# Mutating a nanobody against a Rhodococcus MepB family protein

The surface covered by this nanobody spanned strands, a helical stretch and proline-rich loops of a MepB family protein from Rhodococcus sp. KBS0724. Much of it was nonpolar, with an arginine among the strand residues. Nothing here was measured: the structures were predicted, and every outcome was inferred from them.

Target sequence: MSSSLPMNADGCTWSTPIPEPEGTVYRRAKTTPTKLGQFVTLWQRSDAGPIRPFDVSDGVELFVVEVYNEEQLGHFIFPVDALVRRGVVSTDFAGGKRAIRVYPPWVTPTSAQALKTQSWQLEFFRPTLCN

Starting nanobody: QVQLQESGGGLVQAGGSLRLSCAASGSISSFNSMDWDRQAPGKQRELVATINSPGLTYYADSVKGRFTISRDNAKNTVYLQMNSLKPEDTAVYYCNAFRITSSARIEYYWGQGTQVTVSS

Predicted structure:
Amino acid sequence: MSSSLPMNADGCTWSTPIPEPEGTVYRRAKTTPTKLGQFVTLWQRSDAGPIRPFDVSDGVELFVVEVYNEEQLGHFIFPVDALVRRGVVSTDFAGGKRAIRVYPPWVTPTSAQALKTQSWQLEFFRPTLCN
Amino acid sequence: QVQLQESGGGLVQAGGSLRLSCAASGSISSFNSMDWDRQAPGKQRELVATINSPGLTYYADSVKGRFTISRDNAKNTVYLQMNSLKPEDTAVYYCNAFRITSSARIEYYWGQGTQVTVSS
């Protein structure tokens, strides 16, 4: 039924360092009452202008999105090029999104579009199982 | 039931190199991530290197620039190239992986470990 899992120094059964190189944006996603998955804002504040999506010229290399439920914790570690390909990070300030929905593995979307989104997002997922 | 087998450990002098292999009994393309951990005597297990499905890699600070994780999907094998080895790299090295199934479960896999000993 179950198997023994290795433990790290923090007592977690599976862990990886959260990358924090220069050019990393960290966000914690939020659960919303009416939709599956979690909501996360990914915008920049302009000095004199409105909120905008991140752009390639912002120099961000990684977007780390913490996700959770009552028992599980994990992170999506998105390289900027993955978010550009998916229209989340803009190029030359064209396109982009100020927020996205992320679908951790413990969520089962029912729509075809949400399943497609989860499929590519999960390629960048790392679980953390801590007590 | 995929099994992982490490090989390539041994005794090496400081400054030397070793290449560890982790052979899987099934396709590694189904894994979301494969990792190398290590545990030295009297110390806690630590993550050394990881490679995810798209090929993004992360390394512990203590090994950056000296170790390289790579994979060969055709051989179902993940490698750890360890260069400029130091006595403090002495440890048992473990290959680990996880997979997210279609039923939204996380399956974990681990090997038995291979000893690396770096003499001064």
């Amino acid at each position: 039924m179950s198997s023994s899992l290795p433990m790290n120094a923090d007592g977690c059964t599976w862990s990886t360092p959260i990358p924090e190189p220069e050019g990393t944006v960290y966000r914690r996603a939020k659960t919303t009452p009416t939709k599956l998955g979690q909501f996360v804002t990914l915008w920049q504040r302009s000095d004199a202008g409105p909120i905008r999506p991140f752009d390639v010229s912002d120099g961000v290399e990684l977007f780390v999105v913490e996700v959770y439920n009552e028992e599980q914790l994990g992170h999506f570690i998105f390289p900027v090029d993955a978010l550009v390909r998916r229209g989340v990070v803009s190029t030359d300030f064209a396109g982009g999104k100020r927020a996205i929905r992320v679908y951790p593995p413990w969520v089962t979307p029912t729509s075809a579009q949400a399943l497609k989104t989860q499929s590519w997002q999960l390629e960048f997922f790392r679980p953390t199982l801590c007590n | 039931q995929v099994q992982l087998q490490e090989s390539g450990g041994g005794l090496v002098q400081a400054g030397g190199s070793l290449r560890l292999s982790c052979a899987a009994s099934g396709s590694i393309s189904s894994f979301n991530s494969m990792d190398w951990d290590r545990q030295a005597p009297g110390k806690q297990r630590e993550l050394v290197a990881t490679i995810n499905s798209p090929g993004l890699t992360y390394y512990a600070d203590s090994v950056k620039g000296r170790f390289t994780i790579s994979r060969d999907n055709a051989k179902n094998t993940v490698y750890l190239q360890m260069n400029s080895l130091k006595p403090e790299d002495t440890a048992v090295y473990y290959c680990n992986a996880f997979r997210i199934t279609s039923s939204a479960r996380i399956e974990y896999y681990w090997g038995q470990g291979t000893q690396v000993t770096v003499s001064s």

Numbering runs sequentially along each chain and follows no antibody scheme. Each variant was made from, and compared with, the best design so far, called the incumbent. All mutations were in the binder.

## 1. D35Q and Y108E

Combining D35Q in CDR1 with Y108E in CDR3 was predicted to weaken binding greatly. Binder Asp35 had touched target Trp14 and formed a salt bridge with Arg126, while binder Tyr108 lay against target Leu5, Trp14, Pro127 and Leu129. The variant could not be placed reliably, and the two mutations' effects could not be separated.

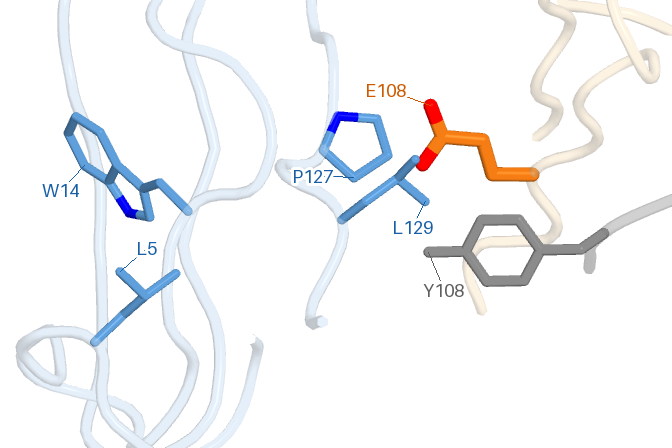
Y108E near target Leu5, Trp14, Pro127 and Leu129, with the old side chain gray, the new one orange and target residues blue. Only one of the repeated predictions is pictured each time, with dashes for its possible hydrogen bonds; some don't hold up in repeat predictions, and the text doesn't count them.

## 2. D35S

D35S alone brought a large predicted loss, leaving no dependable binding geometry. Serine is neutral and shorter than aspartate, so it probably could not maintain the link to target Arg126.

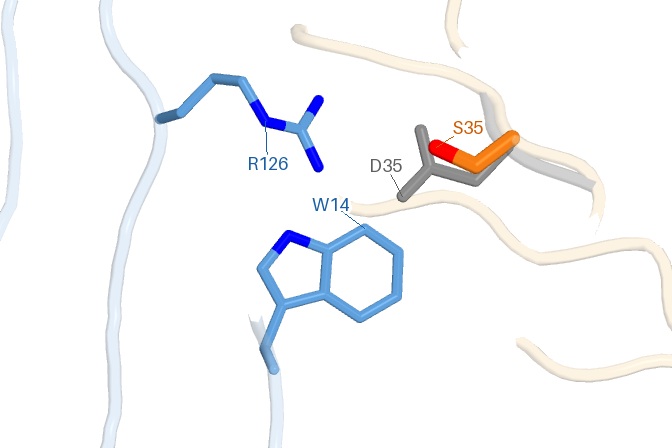
D35S laid onto the earlier design's pose, with target Trp14 and Arg126.

## 3. Y58L

With Y58L in CDR2, predicted affinity increased greatly. The tyrosine had contacted target Leu62 and Ile77. Leucine kept Ile77, and neighboring binder Leu56 took over Leu62. The smaller side chain may have let both leucines settle against these nonpolar strands. This variant became the incumbent.

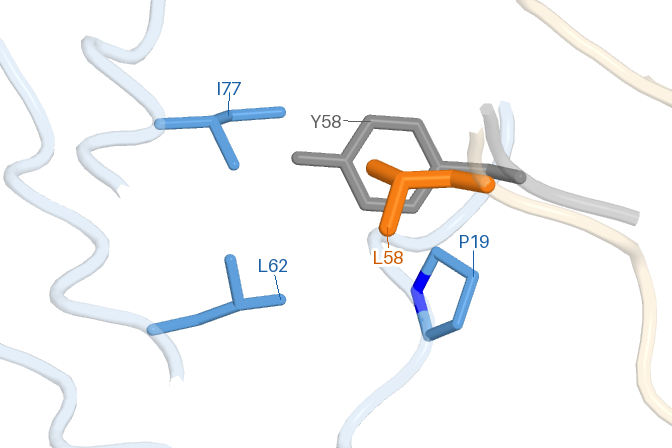
Y58L beside target Pro19, Leu62 and Ile77.

## 4. T50W

T50W in CDR2 was predicted to destabilize the complex. Threonine's hydrogen bond to target Arg126 gave way to tryptophan resting against Ile77 and Arg126. The binder shifted, gaining some contacts while its Ile100 lost target Phe125 and its Trp110 lost target Leu5. A bulky ring seemed a poor exchange for a small polar partner.

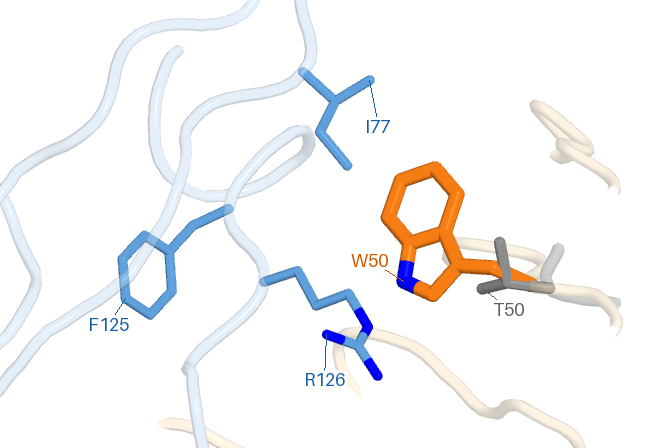
T50W with target Ile77, Phe125 and Arg126.

## 5. P54S

Predicted affinity decreased with P54S in CDR2. Proline had nestled against target Glu123 and Phe124, which serine only grazed. Binder Asn52 gained a hydrogen bond to the target's Glu123 backbone, but binder Leu56 lost target Leu62. Proline likely supplied both a close fit and loop rigidity.

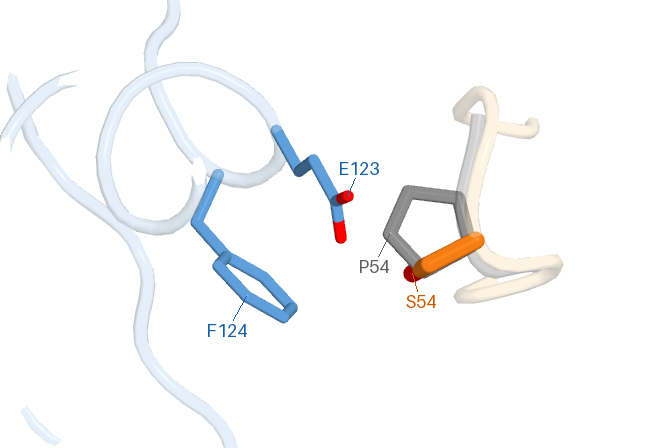
P54S next to target Glu123 and Phe124.

## 6. F98L and Y108H

The CDR3 pair F98L and Y108H was predicted to weaken binding severely. Binder Phe98 had covered target Arg126 and Pro127, and binder Tyr108 had covered target Pro127 and Leu129. No trustworthy pose emerged. Shrinking both side chains plausibly uncovered this patch, though either mutation could have been responsible.

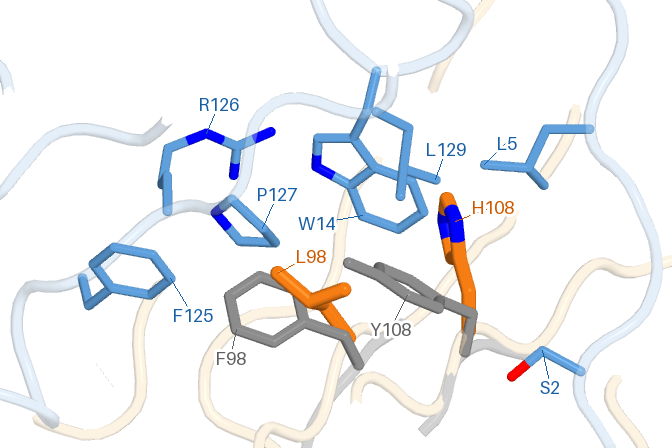
Y108H and F98L laid onto the earlier design's pose, with target residues including Trp14, Arg126, Pro127 and Leu129.

## 7. N32W

N32W in CDR1 produced a large predicted loss. Asparagine had hydrogen-bonded to the backbone of target Leu122, whereas tryptophan merely leaned on that residue. As the binder moved, its Arg45 lost target Pro6, and its Phe98 replaced Ile100 against target Phe125. The site apparently suited a compact hydrogen-bonding group.

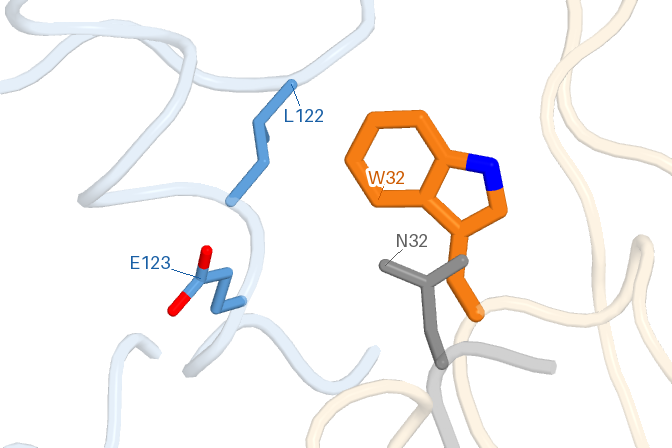
N32W near target Leu122 and Glu123.

## 8. L58D

L58D was predicted to destabilize the complex greatly, and the binder's placement became uncertain. Leucine had rested on target Ile77. Burying a carboxylate there would probably cost it its water without providing a polar partner.

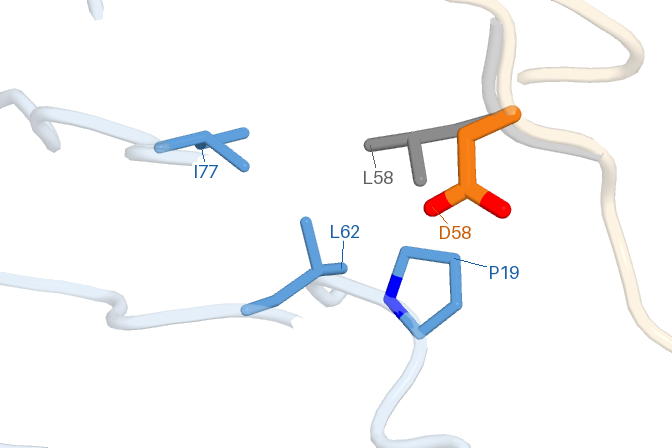
L58D laid onto the earlier design's pose, with target Pro19, Leu62 and Ile77.

## 9. L56Q

Predicted affinity fell steeply with L56Q in CDR2. Leucine had bridged target Leu62 and Ile77, but glutamine met Pro79 instead. The pose shifted and several contacts were exchanged, with binder Ile100 losing target Leu122. A polar amide seemed ill suited to covering the two aliphatic side chains.

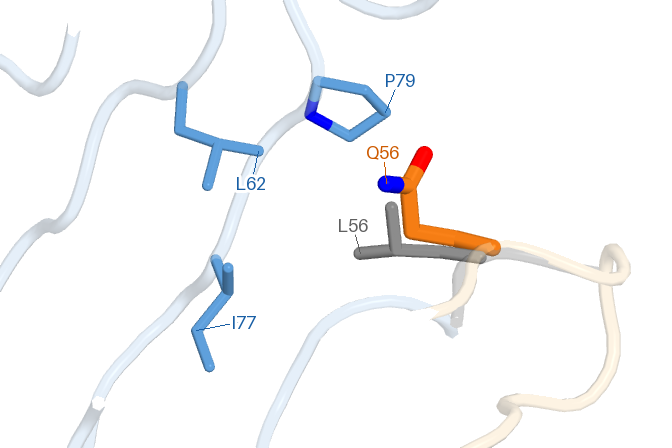
L56Q with target Leu62, Ile77 and Pro79.

## 10. D35K

D35K gave a large predicted loss. The salt bridge to target Arg126 vanished, and the binder adopted a different pose in which lysine had no consistent partner. Repulsion between two positive charges was a likely cause.

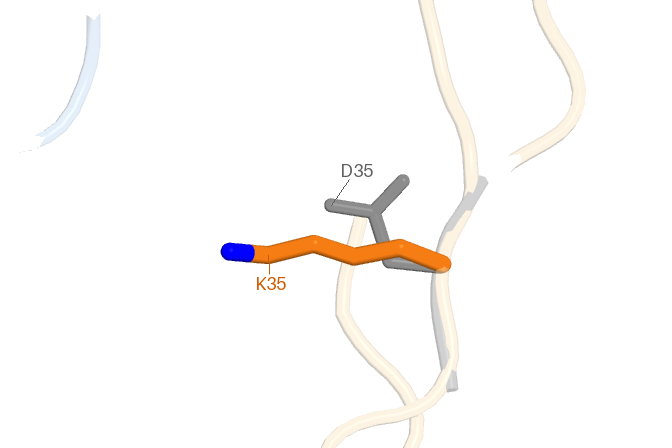
D35K with the old binder laid onto the new pose, where no target residue is close enough to be drawn.

## 11. F98L and I106V

Together, F98L and I106V in CDR3 were predicted to weaken binding greatly. Binder position 98 kept target Pro127 but lost Arg126, and binder position 106 kept target Pro105 but lost Pro127. The pose shifted, bringing binder Leu58 onto target Pro19. Both smaller side chains covered less of the target, so neither could be singled out.

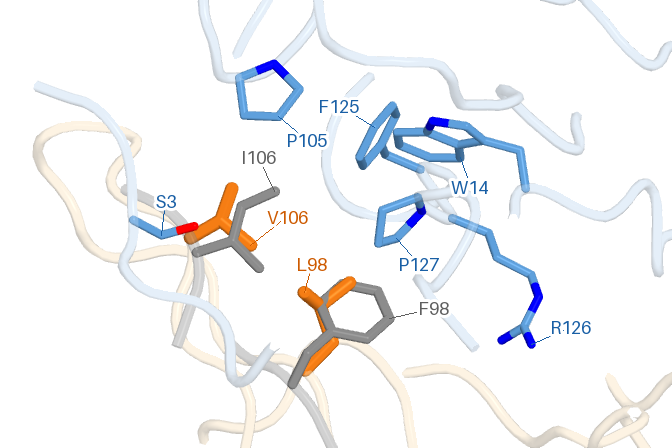
F98L and I106V with target residues including Pro105, Arg126 and Pro127.

## 12. D35N and S53R

D35N, paired with S53R in CDR2, was predicted to strengthen binding. Binder Asn35 held target Arg126 by a hydrogen bond in place of the salt bridge. Binder Ser53 had lacked a regular partner, but arginine lay along target Glu123 and formed a salt bridge with it. Binder Asn52 also bonded to that glutamate's backbone. The new charge pair may have outweighed the lost one, although only the combination was tested here. Both mutations were carried forward.

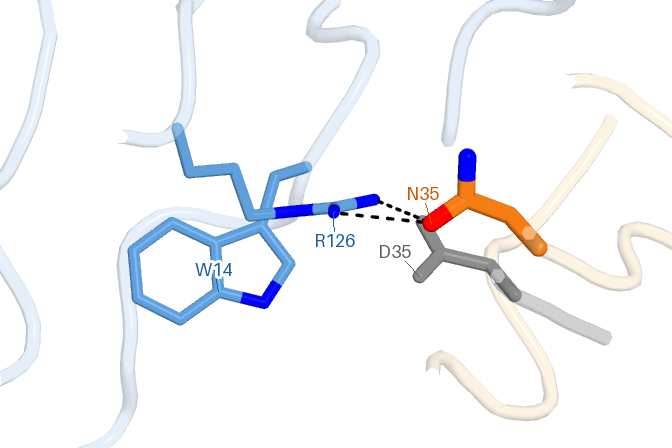
D35N beside target Trp14 and Arg126.

## 13. R53S and L58Y

Reverting two CDR2 positions with R53S and L58Y caused a large predicted loss. Binder Arg53 had engaged target Glu123, and binder Leu58 had touched target Ile77. Without them, no credible pose was found. This sequence was the starting nanobody plus D35N, which suggested that asparagine needed support from one or both CDR2 changes.

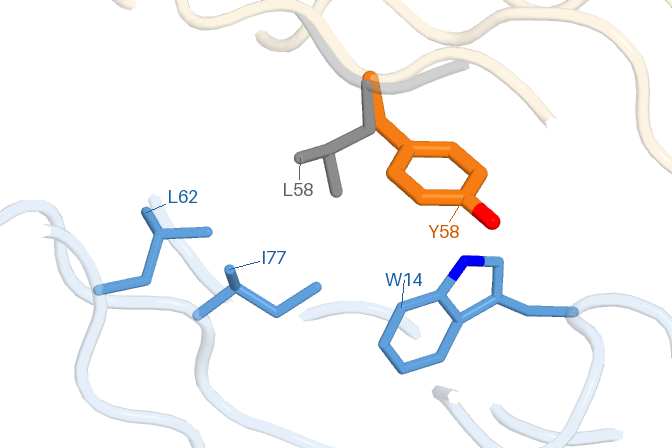
L58Y laid onto the earlier design's pose, with target Trp14, Leu62 and Ile77.

## 14. A104L

A104L in CDR3 yielded a predicted gain. Alanine had only brushed target Pro105, whereas leucine reached Thr108 in a loop and Gln118 in a helix. The pose shifted, and binder Ile106 picked up target Pro105. The longer side chain presumably buried surface that alanine had left open, and this variant became the incumbent.

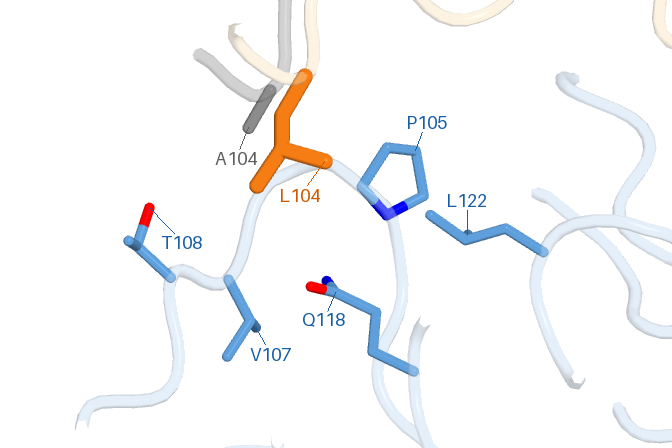
A104L among target Pro105, Val107, Thr108, Gln118 and Leu122.

## 15. Y108E

On its own, Y108E sharply decreased predicted affinity, and the model settled on no reliable arrangement. Tyrosine's ring had lain over target Pro127 and Leu129, a nonpolar pair probably unable to accommodate a charge. This mutation might therefore have sufficed to explain variant 1.

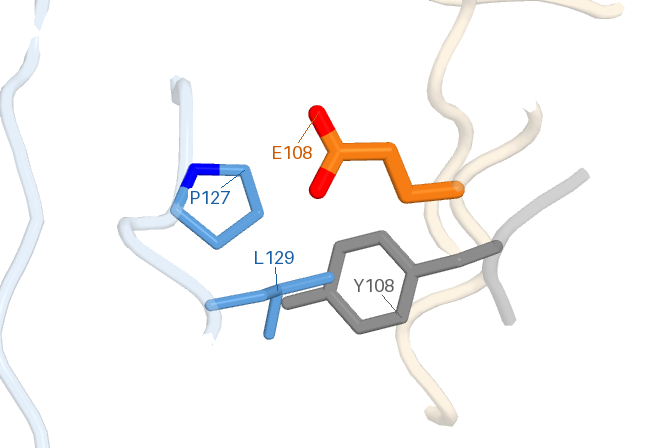
Y108E against target Pro127 and Leu129.

## 16. F98P and L104A

F98P with L104A, both in CDR3, was predicted to destabilize the complex severely. Binder Phe98 had covered target Arg126 and Pro127, and binder Leu104 had met target Thr108 and Gln118. The variant's pose was unresolved. Because variant 12 had tolerated alanine at 104, proline was the likelier cause, removing the aromatic ring and perhaps distorting the backbone.

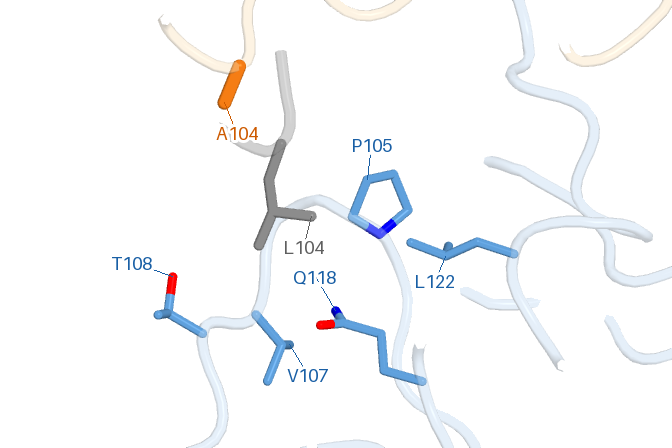
L104A laid onto the earlier design's pose, with target Pro105, Thr108, Gln118 and neighbors.

## 17. L58F

L58F was predicted to weaken binding. Phenylalanine retained leucine's contacts with target Pro19 and Ile77 and added Leu62, so the contacts alone did not explain the result. As with tyrosine, a ring may have fitted less comfortably than a branched aliphatic side chain.

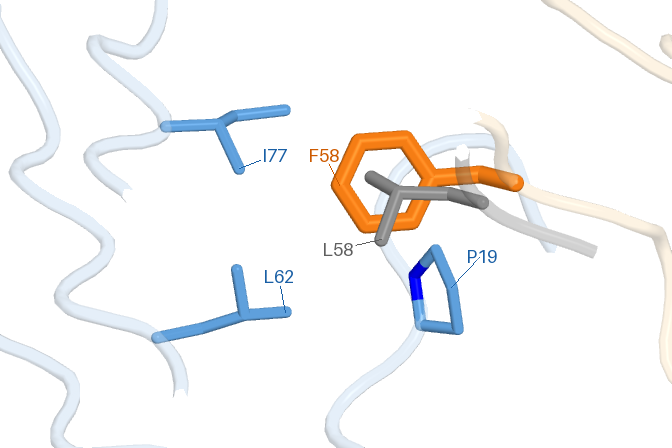
L58F beside target Pro19, Leu62 and Ile77.

## 18. P54F

P54F led to a predicted loss. Like proline, phenylalanine touched target Glu123 and Phe124. Binder Leu58 gained target Pro21, but binder Asn32 lost its hydrogen bond, Arg53 lost its packing against target Glu123, and Leu56 lost target Leu62. As with serine, removing proline seemed to unsettle the neighbors.

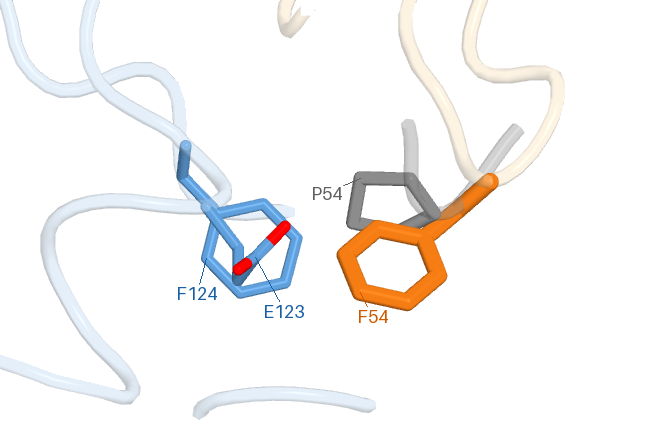
P54F next to target Glu123 and Phe124.

## The resulting design

Variant 14 was the best overall, carrying D35N, S53R, Y58L and A104L. Its interface was modelled with confidence, and it was predicted to bind far more strongly than the starting nanobody.

Final nanobody: QVQLQESGGGLVQAGGSLRLSCAASGSISSFNSMNWDRQAPGKQRELVATINRPGLTLYADSVKGRFTISRDNAKNTVYLQMNSLKPEDTAVYYCNAFRITSSLRIEYYWGQGTQVTVSS

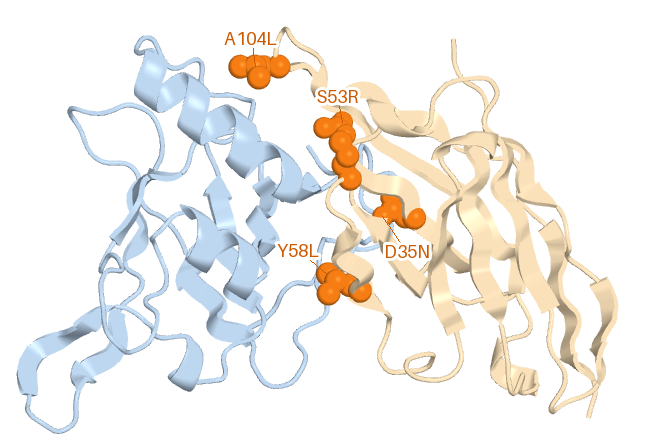
The final complex, with the target pale blue, the binder pale orange and side chains that differ from the start as orange spheres.

## What this target wants from a binder

The predictions favored small polar partners around target Arg126, supplied by binder Ser33, Thr50 and Asn35. Aspartate also served at 35, and asparagine improved the design only in the company of Arg53. Along the target's helical stretch, they favored binder Asn32 bonding to the Leu122 backbone, binder Arg53 pairing with Glu123, and binder Pro54 fitting against Glu123 and Phe124.

Elsewhere, the models preferred nonpolar side chains of the appropriate size. Leucines at binder positions 56 and 58 covered the patch around target Ile77. Binder Phe98, Ile106 and Tyr108 surrounded target Pro127, and binder Leu104 extended the interface to target Thr108 and Gln118.

The predictions argued against serine or lysine at binder position 35, tryptophan at 32 or 50, replacing Pro54, and aromatic rings at 58. They also disfavored glutamine at 56, acidic residues at 58 or 108, and trimming the side chains around target Pro127.